The target is the sulfurtransferase TusD homolog from Aliivibrio fischeri. Its site spans the ends of two helices and the loops and strands beside them.

Target sequence: MSLVYGLVVNGPAYGSQASRKAFQFAEAVLAQGHSIKKVFFYQEGVLNASSLILPANDEVDITKQWQELALRHDIELETCVAAALRRGVIGEEEASQHQLKQHNLAVGFQQAGLGGLATALLKFDRVVQF

Starting antibody Fv: VH: QVQLQESGPGLVKPSETLSLTCTVSGFSIIGSRWHWVRQAPGKGLEWLGVISRNQLPYYNTPFTSRLTISVDTSKNQFSLKLSSVTAADTAVYYCARFSQDEGDHWGQGTLVTVSS VL: EIVLTQSPDFQSVTPKEKVTITCRASQSVAKNLHWYQQKPDQSPKLLIKHASTLESGIPSRFSGSGSGTDFTLTINSLEAEDAATYYCQQRYYLPFTFGQGTKLEIK

Predicted structure:
């Protein structure tokens, strides 16, 4: 039976296992023939979406892994706009609105509000948080 | 309801750029990812690349240096440009949308011949 | 790159017989394997999605099975209009790839 998943990632790219565990879970779900429609990055999780992360040579580039997985499986990668702005993860549109000359939201991620997430969560068969 | 239509020149000279446009109707271009597939005469199907709903492209390995896929949101179109063509690029070119829930959508295909 | 190998390349079949076409992937593609029918001068037409799910509007004589590396398309009682070339496609890894095709003719 094929199920539709949504994932919520609350932990940062590094210094926590949350994002790595979420990514491994996503791979396992897809390998079992299920689908993932959305991965929502909330709280510290918004840090996964920064284009300015420079992993050490022996570390996995988790942001790039999310980008590649999402492209392969047509997964929406969303960050909570409020949580992201508070933590210095800024999309081009938000930078313009705040008259900033710089922005660092990685390609393939979108900012979104919690209202749209709540509606989307009602459509999924499973929602898993990390 | 969703319809895809390829357009562009049917004849391209060697070393020039093949350019095609896919017009999408019945669906917003930013609501999906979009694919190009081709088929040389008498041969099988070859996937060329995709552009994501966030306009991030991915190209099949043999084409990474020659292929560009782009979107024009104001015209609800996406396009293909293949540079430095040879006779090996003669094929029927299809634009397509692959969707589990809403089925597939393919254009009718357009033959592009590369000849002097 | 995932290589999909179909068998047979060509088959000539009598109407009302059962036809089986196989697709073997070079590594697991889970259930993200799809079957297409293509008639001359037409776009490919999706028959089976996700290994075994029949696409809307496709006759029930078509069925699919398999998971991982080994997949099968079955036509239970062949009809004259089923003469076509059949392709498997995987969508689990980029680049997406197609099998080489199986041409089916009616005797």
């Amino acid at each position: 039976m094929s199920l539709v998943y949504g994932l919520v990632v609350n932990g940062p790219a590094y210094g926590s296992q949350a994002s790595r565990k979420a990514f491994q879970f996503a791979e396992a779900v897809l390998a079992q023939g299920h689908s993932i429609k959305k991965v929502f990055f909330y709280q510290e999780g918004v840090l996964n979406a920064s284009s300015l992360i420079l992993p050490a040579n022996d570390e996995v580039d988790i942001t790039k892994q999310w980008q590649e997985l999402a492209l392969r499986h047509d997964i929406e990668l969303e960050t909570c706009v409020a949580a992201a702005l508070r933590r210095g993860v800024i999309g081009e549109e938000e930078a313009s609105q705040h008259q900033l000359k710089q922005h660092n939201l990685a390609v393939g991620f979108q900012q979104a509000g919690l209202g749209g997430l709540a509606t989307a969560l009602l459509k999924f068969d499973r929602v898993v948080q990390f | 309801q969703v319809q895809l239509q390829e357009s562009g020149p049917g004849l391209v000279k060697p070393s020039e750029t093949l350019s095609l446009t896919c017009t999408v109707s019945g669906f917003s271009i930013i609501g999906s990812r979009w694919h190009w597939v081709r088929q040389a005469p008498g041969k099988g199907l070859e996937w060329l690349g995709v552009i994501s709903r966030n306009q991030l492209p991915y190209y099949n390995t043999p084409f990474t240096s020659r292929l560009t896929i782009s979107v024009d949101t104001s015209k609800n179109q996406f396009s293909l440009k293949l540079s430095s063509v040879t006779a090996a690029d003669t094929a029927v070119y299809y634009c397509a949308r692959f969707s589990q829930d809403e089925g597939d959508h393919w254009g009718q295909g357009t033959l592009v011949t590369v000849s002097s | 790159e995932i290589v999909l190998t179909q068998s047979p390349d060509f088959q000539s079949v009598t109407p009302k017989e059962k036809v089986t076409i196989t697709c073997r992937a070079s590594q697991s593609v889970a259930k993200n394997l799809h079957w297409y029918q293509q008639k001359p001068d037409q776009s490919p037409k999706l028959l089976i999605k996700h290994a075994s799910t029949l696409e809307s509007g496709i006759p029930s004589r078509f069925s699919g099975s398999g998971s991982g590396t080994d997949f099968t398309l079955t036509i239970n009682s062949l009809e004259a209009e089923d003469a076509a070339t059949y392709y498997c496609q995987q969508r689990y890894y980029l680049p997406f790839t197609f099998g080489q095709g199986t041409k089916l003719e009616i005797k």

One target helix supplies Leu30 to Gln32 and the other Leu71 to His73, followed by acidic Asp74. Val4, Lys37 and the stretch from Val107 to Gln110 also line the site.

Binder residues carry H: (heavy chain) or L: (light chain), numbered sequentially along each chain, while target residues have no prefix. Each variant is built on and compared with the parent, the best design so far. Nothing here is measured in a lab: the structures are predicted, and each effect is judged by computation.

## Variant 1

Q: What happens with H:Val50Leu, H:Gln100Lys, L:Tyr93Trp and L:Leu94Gln?

A: Predicted binding is greatly reduced. In the parent's CDR-L3, L:Tyr93 rests against Arg72, and L:Leu94 against Leu71 and Arg72. A polar glutamine may suit that patch poorly, but the variant cannot be placed reliably on the target, so its contacts offer no explanation.

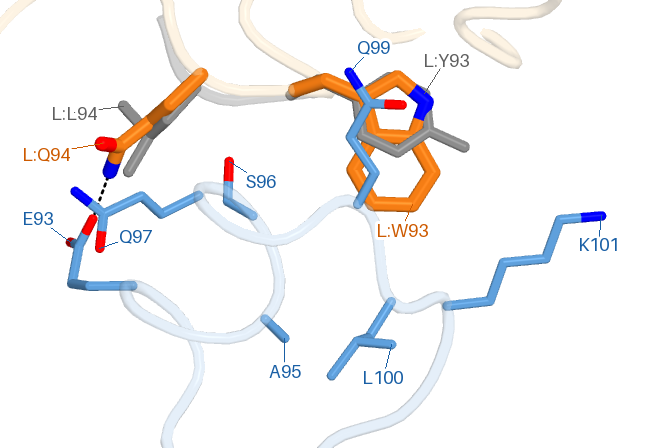
L:Leu94Gln and L:Tyr93Trp near target Glu93, Ser96 and Leu100, with the parent overlaid on the new pose, old side chains gray, new ones orange and target residues blue. Here and below, any dashes link polar atoms that lie close in one sampled model; the discussion ignores those that don't recur across predictions.

## Variant 2

Q: How does the design fare with H:Arg33Tyr, H:Gln55Ser, H:Asp104Glu and L:Tyr92Gln?

A: Predicted binding is reduced. In CDR-H1, H:Tyr33 lies against Ala70, Leu71 and Asp74 but lacks arginine's hydrogen bonds to the target backbone. L:Gln92 gives up the ring's packing against Leu30, Ala31 and His73. The binder also shifts, and H:Arg53 loses its salt bridges to Asp74 and Glu76. Any of these losses could contribute.

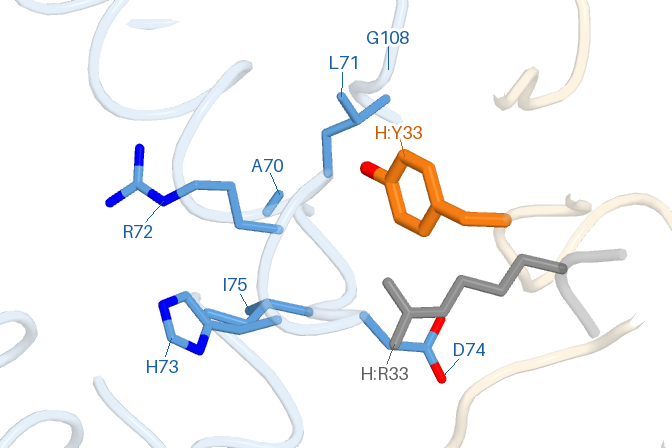
H:Arg33Tyr beside target Ala70, Leu71, Arg72 and Asp74.

## Variant 3

Q: What about H:Arg53Lys, H:Leu56Ile and L:Tyr92Trp?

A: Predicted binding is essentially unchanged, so the parent stays. In CDR-H2, lysine drops arginine's salt bridges and isoleucine only grazes Val107. Tryptophan preserves the aromatic packing against Leu30, Ala31 and His73. The pose shifts, bringing hydrogen bonds to Asp74 from H:Ser32 and the H:Arg33 backbone, which may offset the losses.

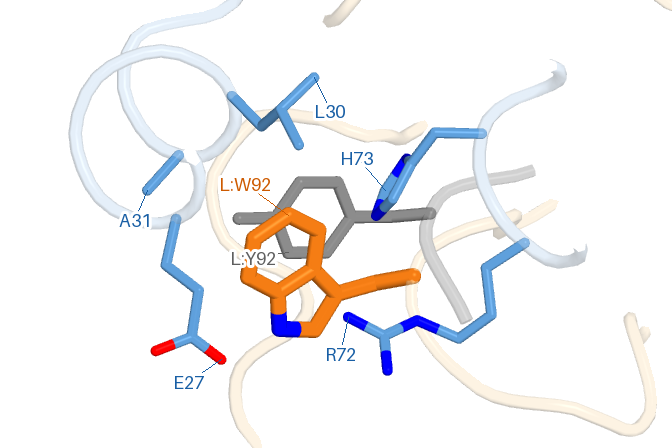
L:Tyr92Trp with target Leu30, Ala31, Arg72 and His73.

## Variant 4

Q: What do H:Arg33Thr, L:Tyr92Arg and L:Leu94Phe do together?

A: Predicted binding is greatly improved, and this becomes the parent. Where arginine reached for the backbone of Leu71 and Arg72, compact H:Thr33 sits against Leu71 and hydrogen bonds to Asp74 through both side chain and backbone.

L:Phe94 offers Leu71 and Arg72 a broader hydrophobic face than leucine did. L:Arg92 loses tyrosine's packing but keeps its backbone hydrogen bond to Arg72. A closer fit around this helix end is plausible, though no single substitution can take the credit.

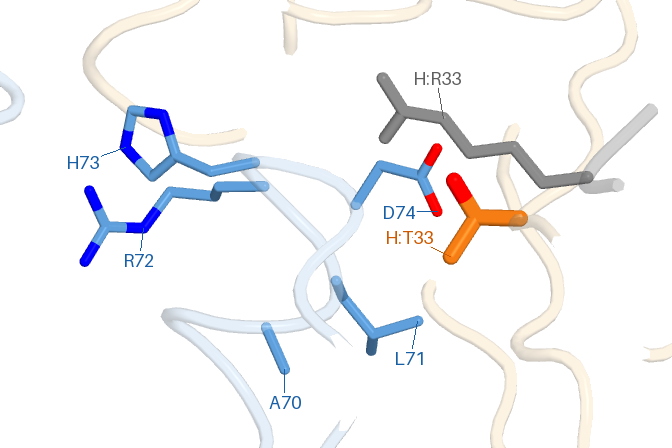
H:Arg33Thr next to target Leu71, Arg72 and Asp74.

## Variant 5

Q: What follows from H:Leu56Asn, H:Gln100Tyr, H:Asp101Tyr and L:Lys31Tyr?

A: The set reduces predicted binding. Both CDR-H3 tyrosines touch the target, but H:Gln100's hydrogen bonds to the Ile36 and His73 backbones disappear, as does H:Asp101's salt bridge to Lys37. H:Asn56 no longer reaches Gln67, and H:Arg53 loses its salt bridge to Asp74. The added bulk may not repay these combined losses.

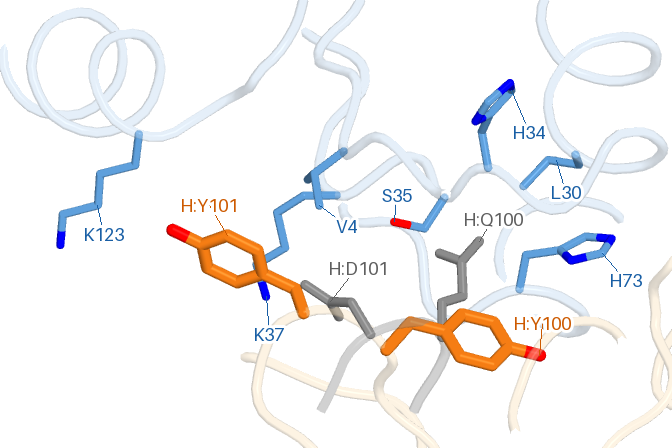
H:Gln100Tyr and H:Asp101Tyr with target Val4, Ser35, Lys37 and His73.

## Variant 6

Q: How do H:Gln55Gly, H:Asp101Ile and L:Lys31Leu compare with the parent?

A: They leave predicted binding about unchanged and are not kept. H:Ile101 still meets Val4 and trades the Lys37 salt bridge for packing against Ser35, perhaps an even exchange. In CDR-L1, L:Leu31 touches Gln32 as lysine did and retains the backbone-to-backbone hydrogen bond with Ala31.

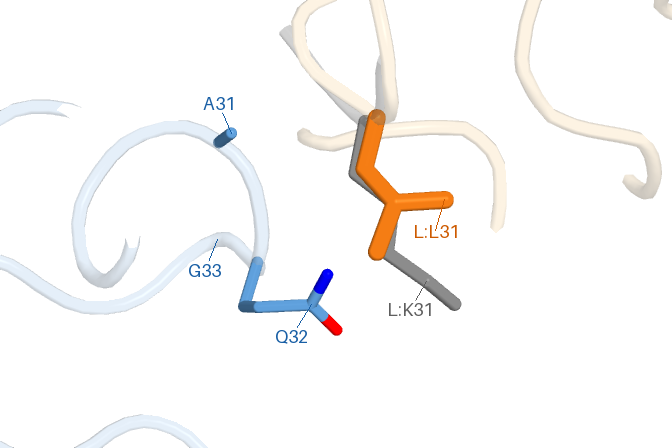
L:Lys31Leu alongside target Ala31, Gln32 and Gly33.

## Variant 7

Q: What is the effect of H:Arg53Tyr?

A: Predicted binding is reduced. Arginine forms a salt bridge with Asp74, hydrogen bonds to the Ile75 backbone and leans on Glu76. Tyrosine instead bonds to Gln110, and nearby H:Leu56 loses its packing against Gln67, Leu71 and Val107. In this parent, removing a positive charge beside the acidic residues appears costly.

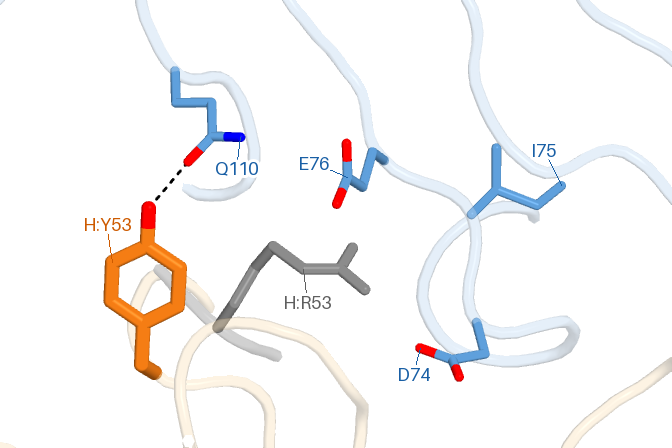
H:Arg53Tyr among target Asp74, Ile75, Glu76 and Gln110.

## Variant 8

Q: What if H:Arg53Tyr comes with H:Asp101Ile, L:Lys31Leu and L:Asn32Leu?

A: Predicted binding is improved, and all four carry forward. H:Tyr53 again bonds to Gln110, but now H:Arg97 in CDR-H3 supplies a salt bridge to Asp74. H:Ile101 lies across Val4, Ser35 and Lys37, and L:Leu31 keeps lysine's contacts. L:Leu32 replaces a hydrogen bond to the Leu30 backbone with hydrophobic contact to that residue.

Only L:Asn32Leu is previously untried, but the others have not appeared all together, so the gain belongs to the set. A replacement partner for Asp74 may be what makes the tyrosine tolerable.

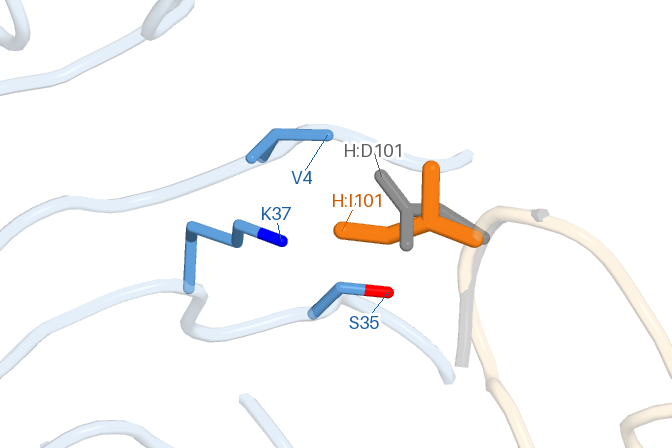
H:Asp101Ile with target Val4, Ser35 and Lys37.

## Variant 9

Q: What does L:Phe94Leu do?

A: It reduces predicted binding. Phenylalanine covers both Leu71 and Arg72, whereas leucine here reaches only Arg72. H:Thr33 also loses its side-chain hydrogen bond to Asp74. This lone substitution supports a contribution from the ring in this parent, probably through its reach to Leu71.

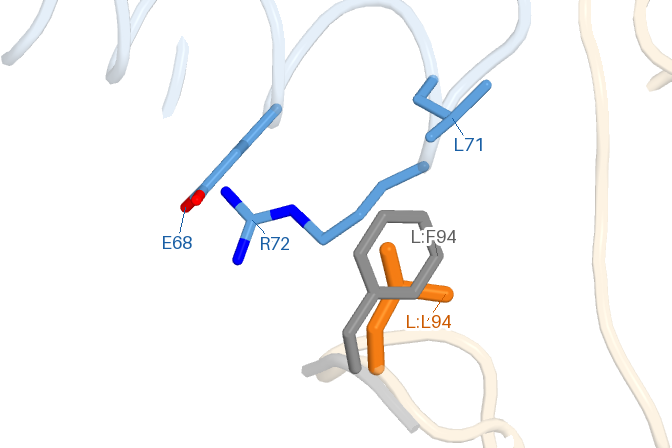
L:Phe94Leu beside target Glu68, Leu71 and Arg72.

## Variant 10

Q: Where do H:Gly31Lys, H:Asn54Tyr, H:Ile101Met and L:Leu31Met leave the design?

A: Its predicted binding is reduced. In CDR-H2, H:Tyr54 rests on Val107 and Gly108 but lacks asparagine's hydrogen bond to the Gly108 backbone, while H:Leu56 loses contact with Leu71 and Gly108. H:Met101 misses Lys37, and the other substitutions change few contacts. The ring may crowd CDR-H2, though its effect is not isolated.

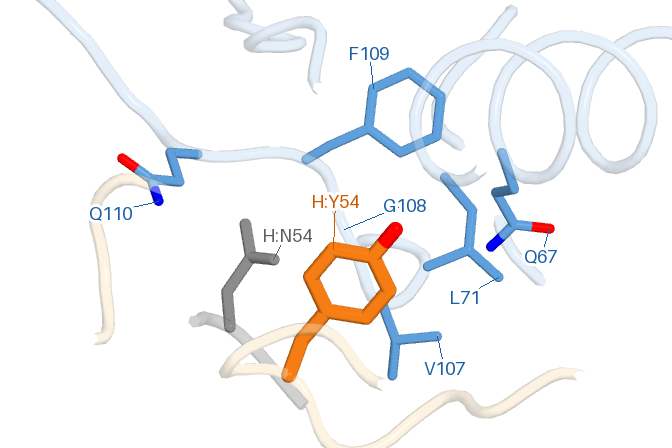
H:Asn54Tyr near target Val107, Gly108, Phe109 and Gln110.

## Variant 11

Q: What comes of H:Thr33Arg, H:Val50Leu, L:Phe94Asp and L:Phe96Asp?

A: Predicted binding is sharply reduced, and no trustworthy pose emerges. In the parent, H:Thr33, H:Val50 and L:Phe94 surround Leu71, and both phenylalanines touch Arg72. Aspartates might seem natural partners for an arginine, but they probably strip away useful hydrophobic surface and put charge beside Leu71.

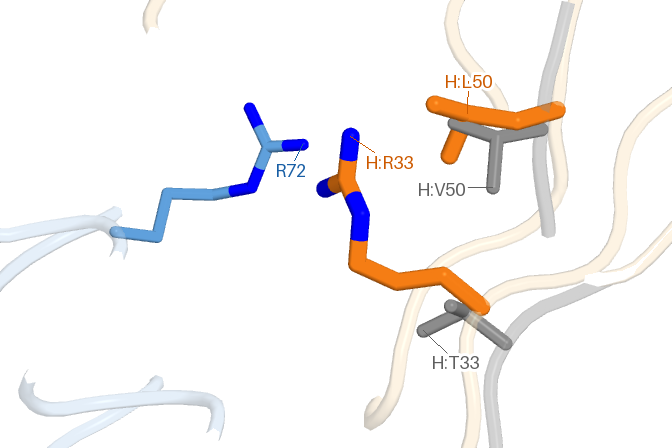
H:Thr33Arg and H:Val50Leu with target Arg72, the parent superimposed on the new pose.

## Variant 12

Q: How does the parent respond to H:Gln55Gly?

A: Predicted binding is slightly improved, and the glycine is kept. This CDR-H2 position only brushes Val107 before and after, so the contacts do not explain the gain. Glycine permits backbone angles that other residues resist, which might ease the loop's turn.

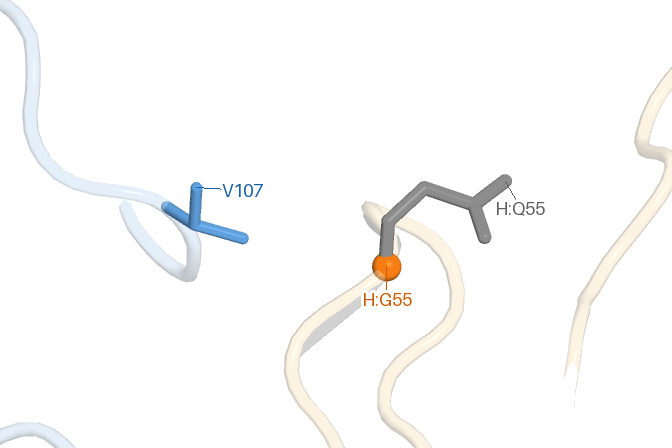
H:Gln55Gly near target Val107.

## Variant 13

Q: What happens with H:Thr33Arg, H:Ser52Met, H:Ile101Ala and L:Phe94Arg?

A: The result is greatly reduced predicted binding, with a pose too uncertain to interpret. The substitutions remove threonine's hydroxyl beside Asp74, the ring over Leu71 and Arg72, and most of the side chain covering Val4, Ser35 and Lys37. L:Arg94 might repel Arg72, and methionine might not fit where serine skims Leu71 and Gly108.

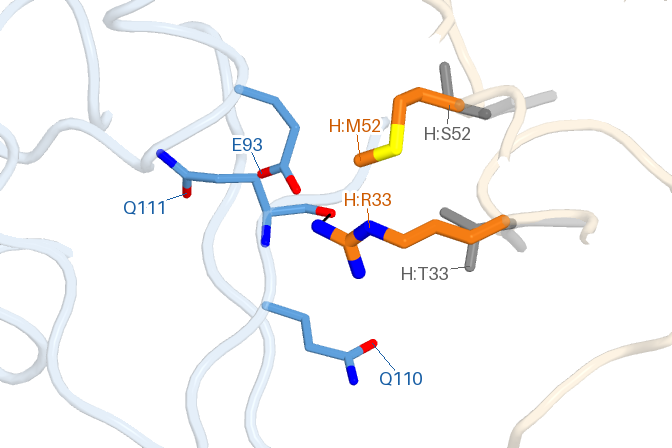
H:Thr33Arg and H:Ser52Met with target Glu93, Gln110 and Gln111, the parent overlaid on the new pose.

## Variant 14

Q: What about H:Thr33Val, H:Gln100His, L:Leu31Asn and L:Tyr93Glu?

A: Predicted binding is roughly unchanged, and the parent stays. Valine, shaped like threonine, keeps the Leu71 contact and the backbone hydrogen bond to Asp74, suggesting that size matters more than the hydroxyl. H:His100 bonds to Ser2 and the Gly33 backbone in place of His73. L:Asn31 moves its hydrogen bond from Ala31 to Gln32, and L:Glu93, like tyrosine, hardly meets Arg72.

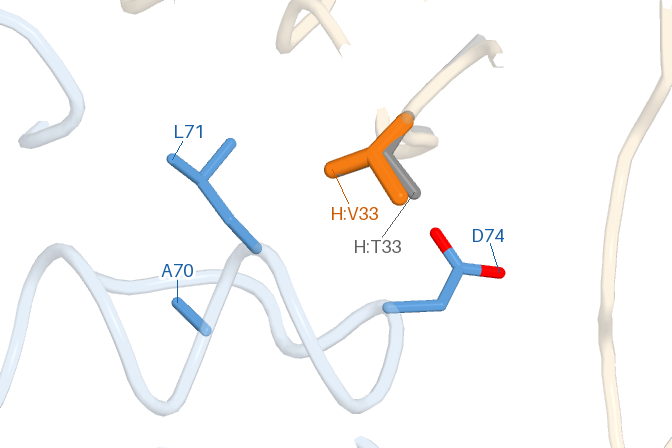
H:Thr33Val with target Ala70, Leu71 and Asp74.

## Variant 15

Q: How do H:Ser52Phe, H:Tyr58Gln, L:Arg91Gln and L:Phe94Leu fare?

A: Predicted binding is greatly reduced, and the complex cannot be modelled with confidence. The variant removes the rings that rest on Glu68 (H:Tyr58) and on Leu71 and Arg72 (L:Phe94). It also enlarges H:Ser52, as variant 13 does, so crowding there is a possible but unisolated cause.

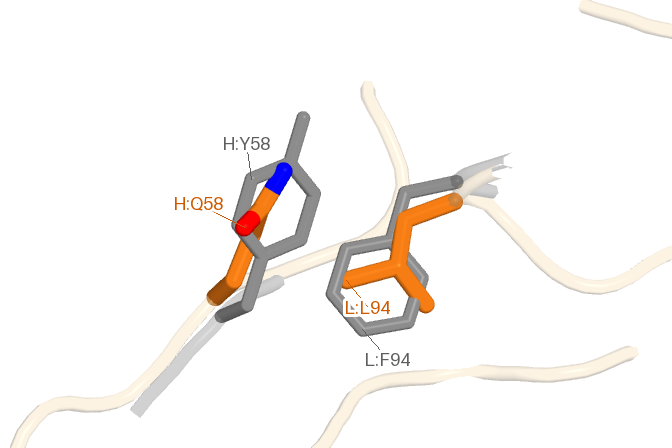
L:Phe94Leu and H:Tyr58Gln, with the parent overlaid on the new pose and no target residue near enough to draw.

## Variant 16

Q: What do H:Gln100Thr, H:Ile101Pro, L:Leu31Ser and L:Phe94Leu do together?

A: Predicted binding is about unchanged, so none is kept. Both CDR-H3 replacements settle against Ser35, giving up contacts with His73, Val4 and Lys37. L:Ser31 still bonds to the Ala31 backbone, and L:Leu94 touches Glu68 and Arg72 but misses Leu71. A new salt bridge from H:Glu102 to Lys37 and a hydrogen bond from H:Tyr53 to Glu76 may compensate.

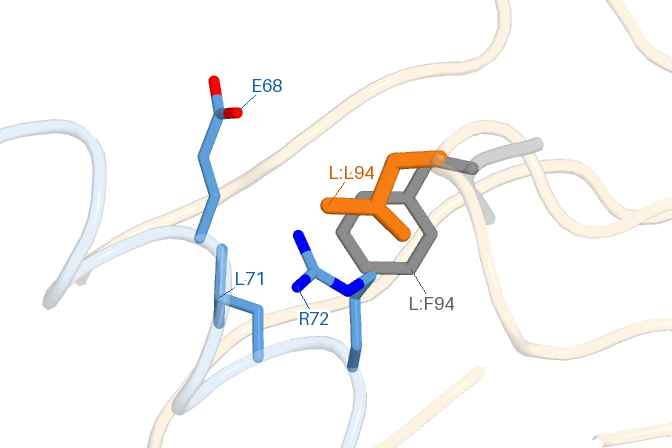
L:Phe94Leu among target Glu68, Leu71 and Arg72.

## What this target wants

The best design overall is variant 12, with predicted binding greatly improved over the start. It carries H:Arg33Thr, H:Arg53Tyr, H:Gln55Gly, H:Asp101Ile, L:Lys31Leu, L:Asn32Leu, L:Tyr92Arg and L:Leu94Phe.

Final sequence: VH: QVQLQESGPGLVKPSETLSLTCTVSGFSIIGSTWHWVRQAPGKGLEWLGVISYNGLPYYNTPFTSRLTISVDTSKNQFSLKLSSVTAADTAVYYCARFSQIEGDHWGQGTLVTVSS VL: EIVLTQSPDFQSVTPKEKVTITCRASQSVALLLHWYQQKPDQSPKLLIKHASTLESGIPSRFSGSGSGTDFTLTINSLEAEDAATYYCQQRRYFPFTFGQGTKLEIK

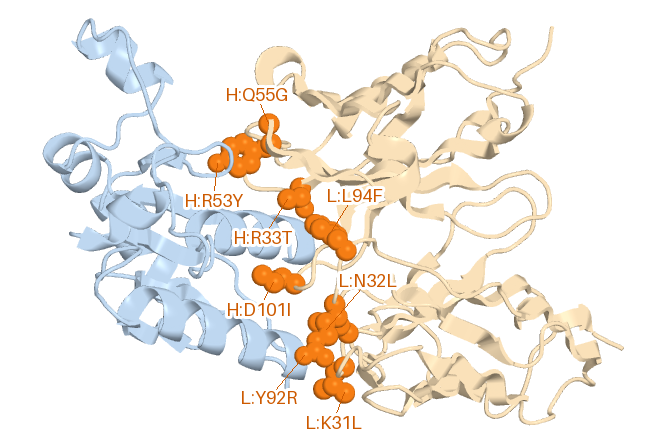
The whole final complex, with the target pale blue, the binder pale orange and side chains that differ from the start as orange spheres.

The predictions favor hydrophobic cover for Leu71 and Arg72, supplied by H:Val50, H:Leu56, L:Phe94 and L:Phe96. Phenylalanine at L:94 has the most direct support, although leucine is tolerated in one combination. Beside Asp74, they favor a compact branched residue at H:33, threonine or valine, and a positive partner such as H:Arg97.

Around this center, the favored design places nonpolar side chains at H:101 and L:32, facing Val4 and Leu30 respectively. H:Asn54 and L:His50 hydrogen bond to the target backbone, and glycine holds a slight edge at H:55. L:31 and L:92 bond through their own backbones and appear less particular about side chains.

The predictions argue against polar or charged residues at L:94, bulk at H:33 or H:52, and leucine at H:50. These all come bundled with other substitutions, so each is a risk to avoid whose individual cost remains uncertain.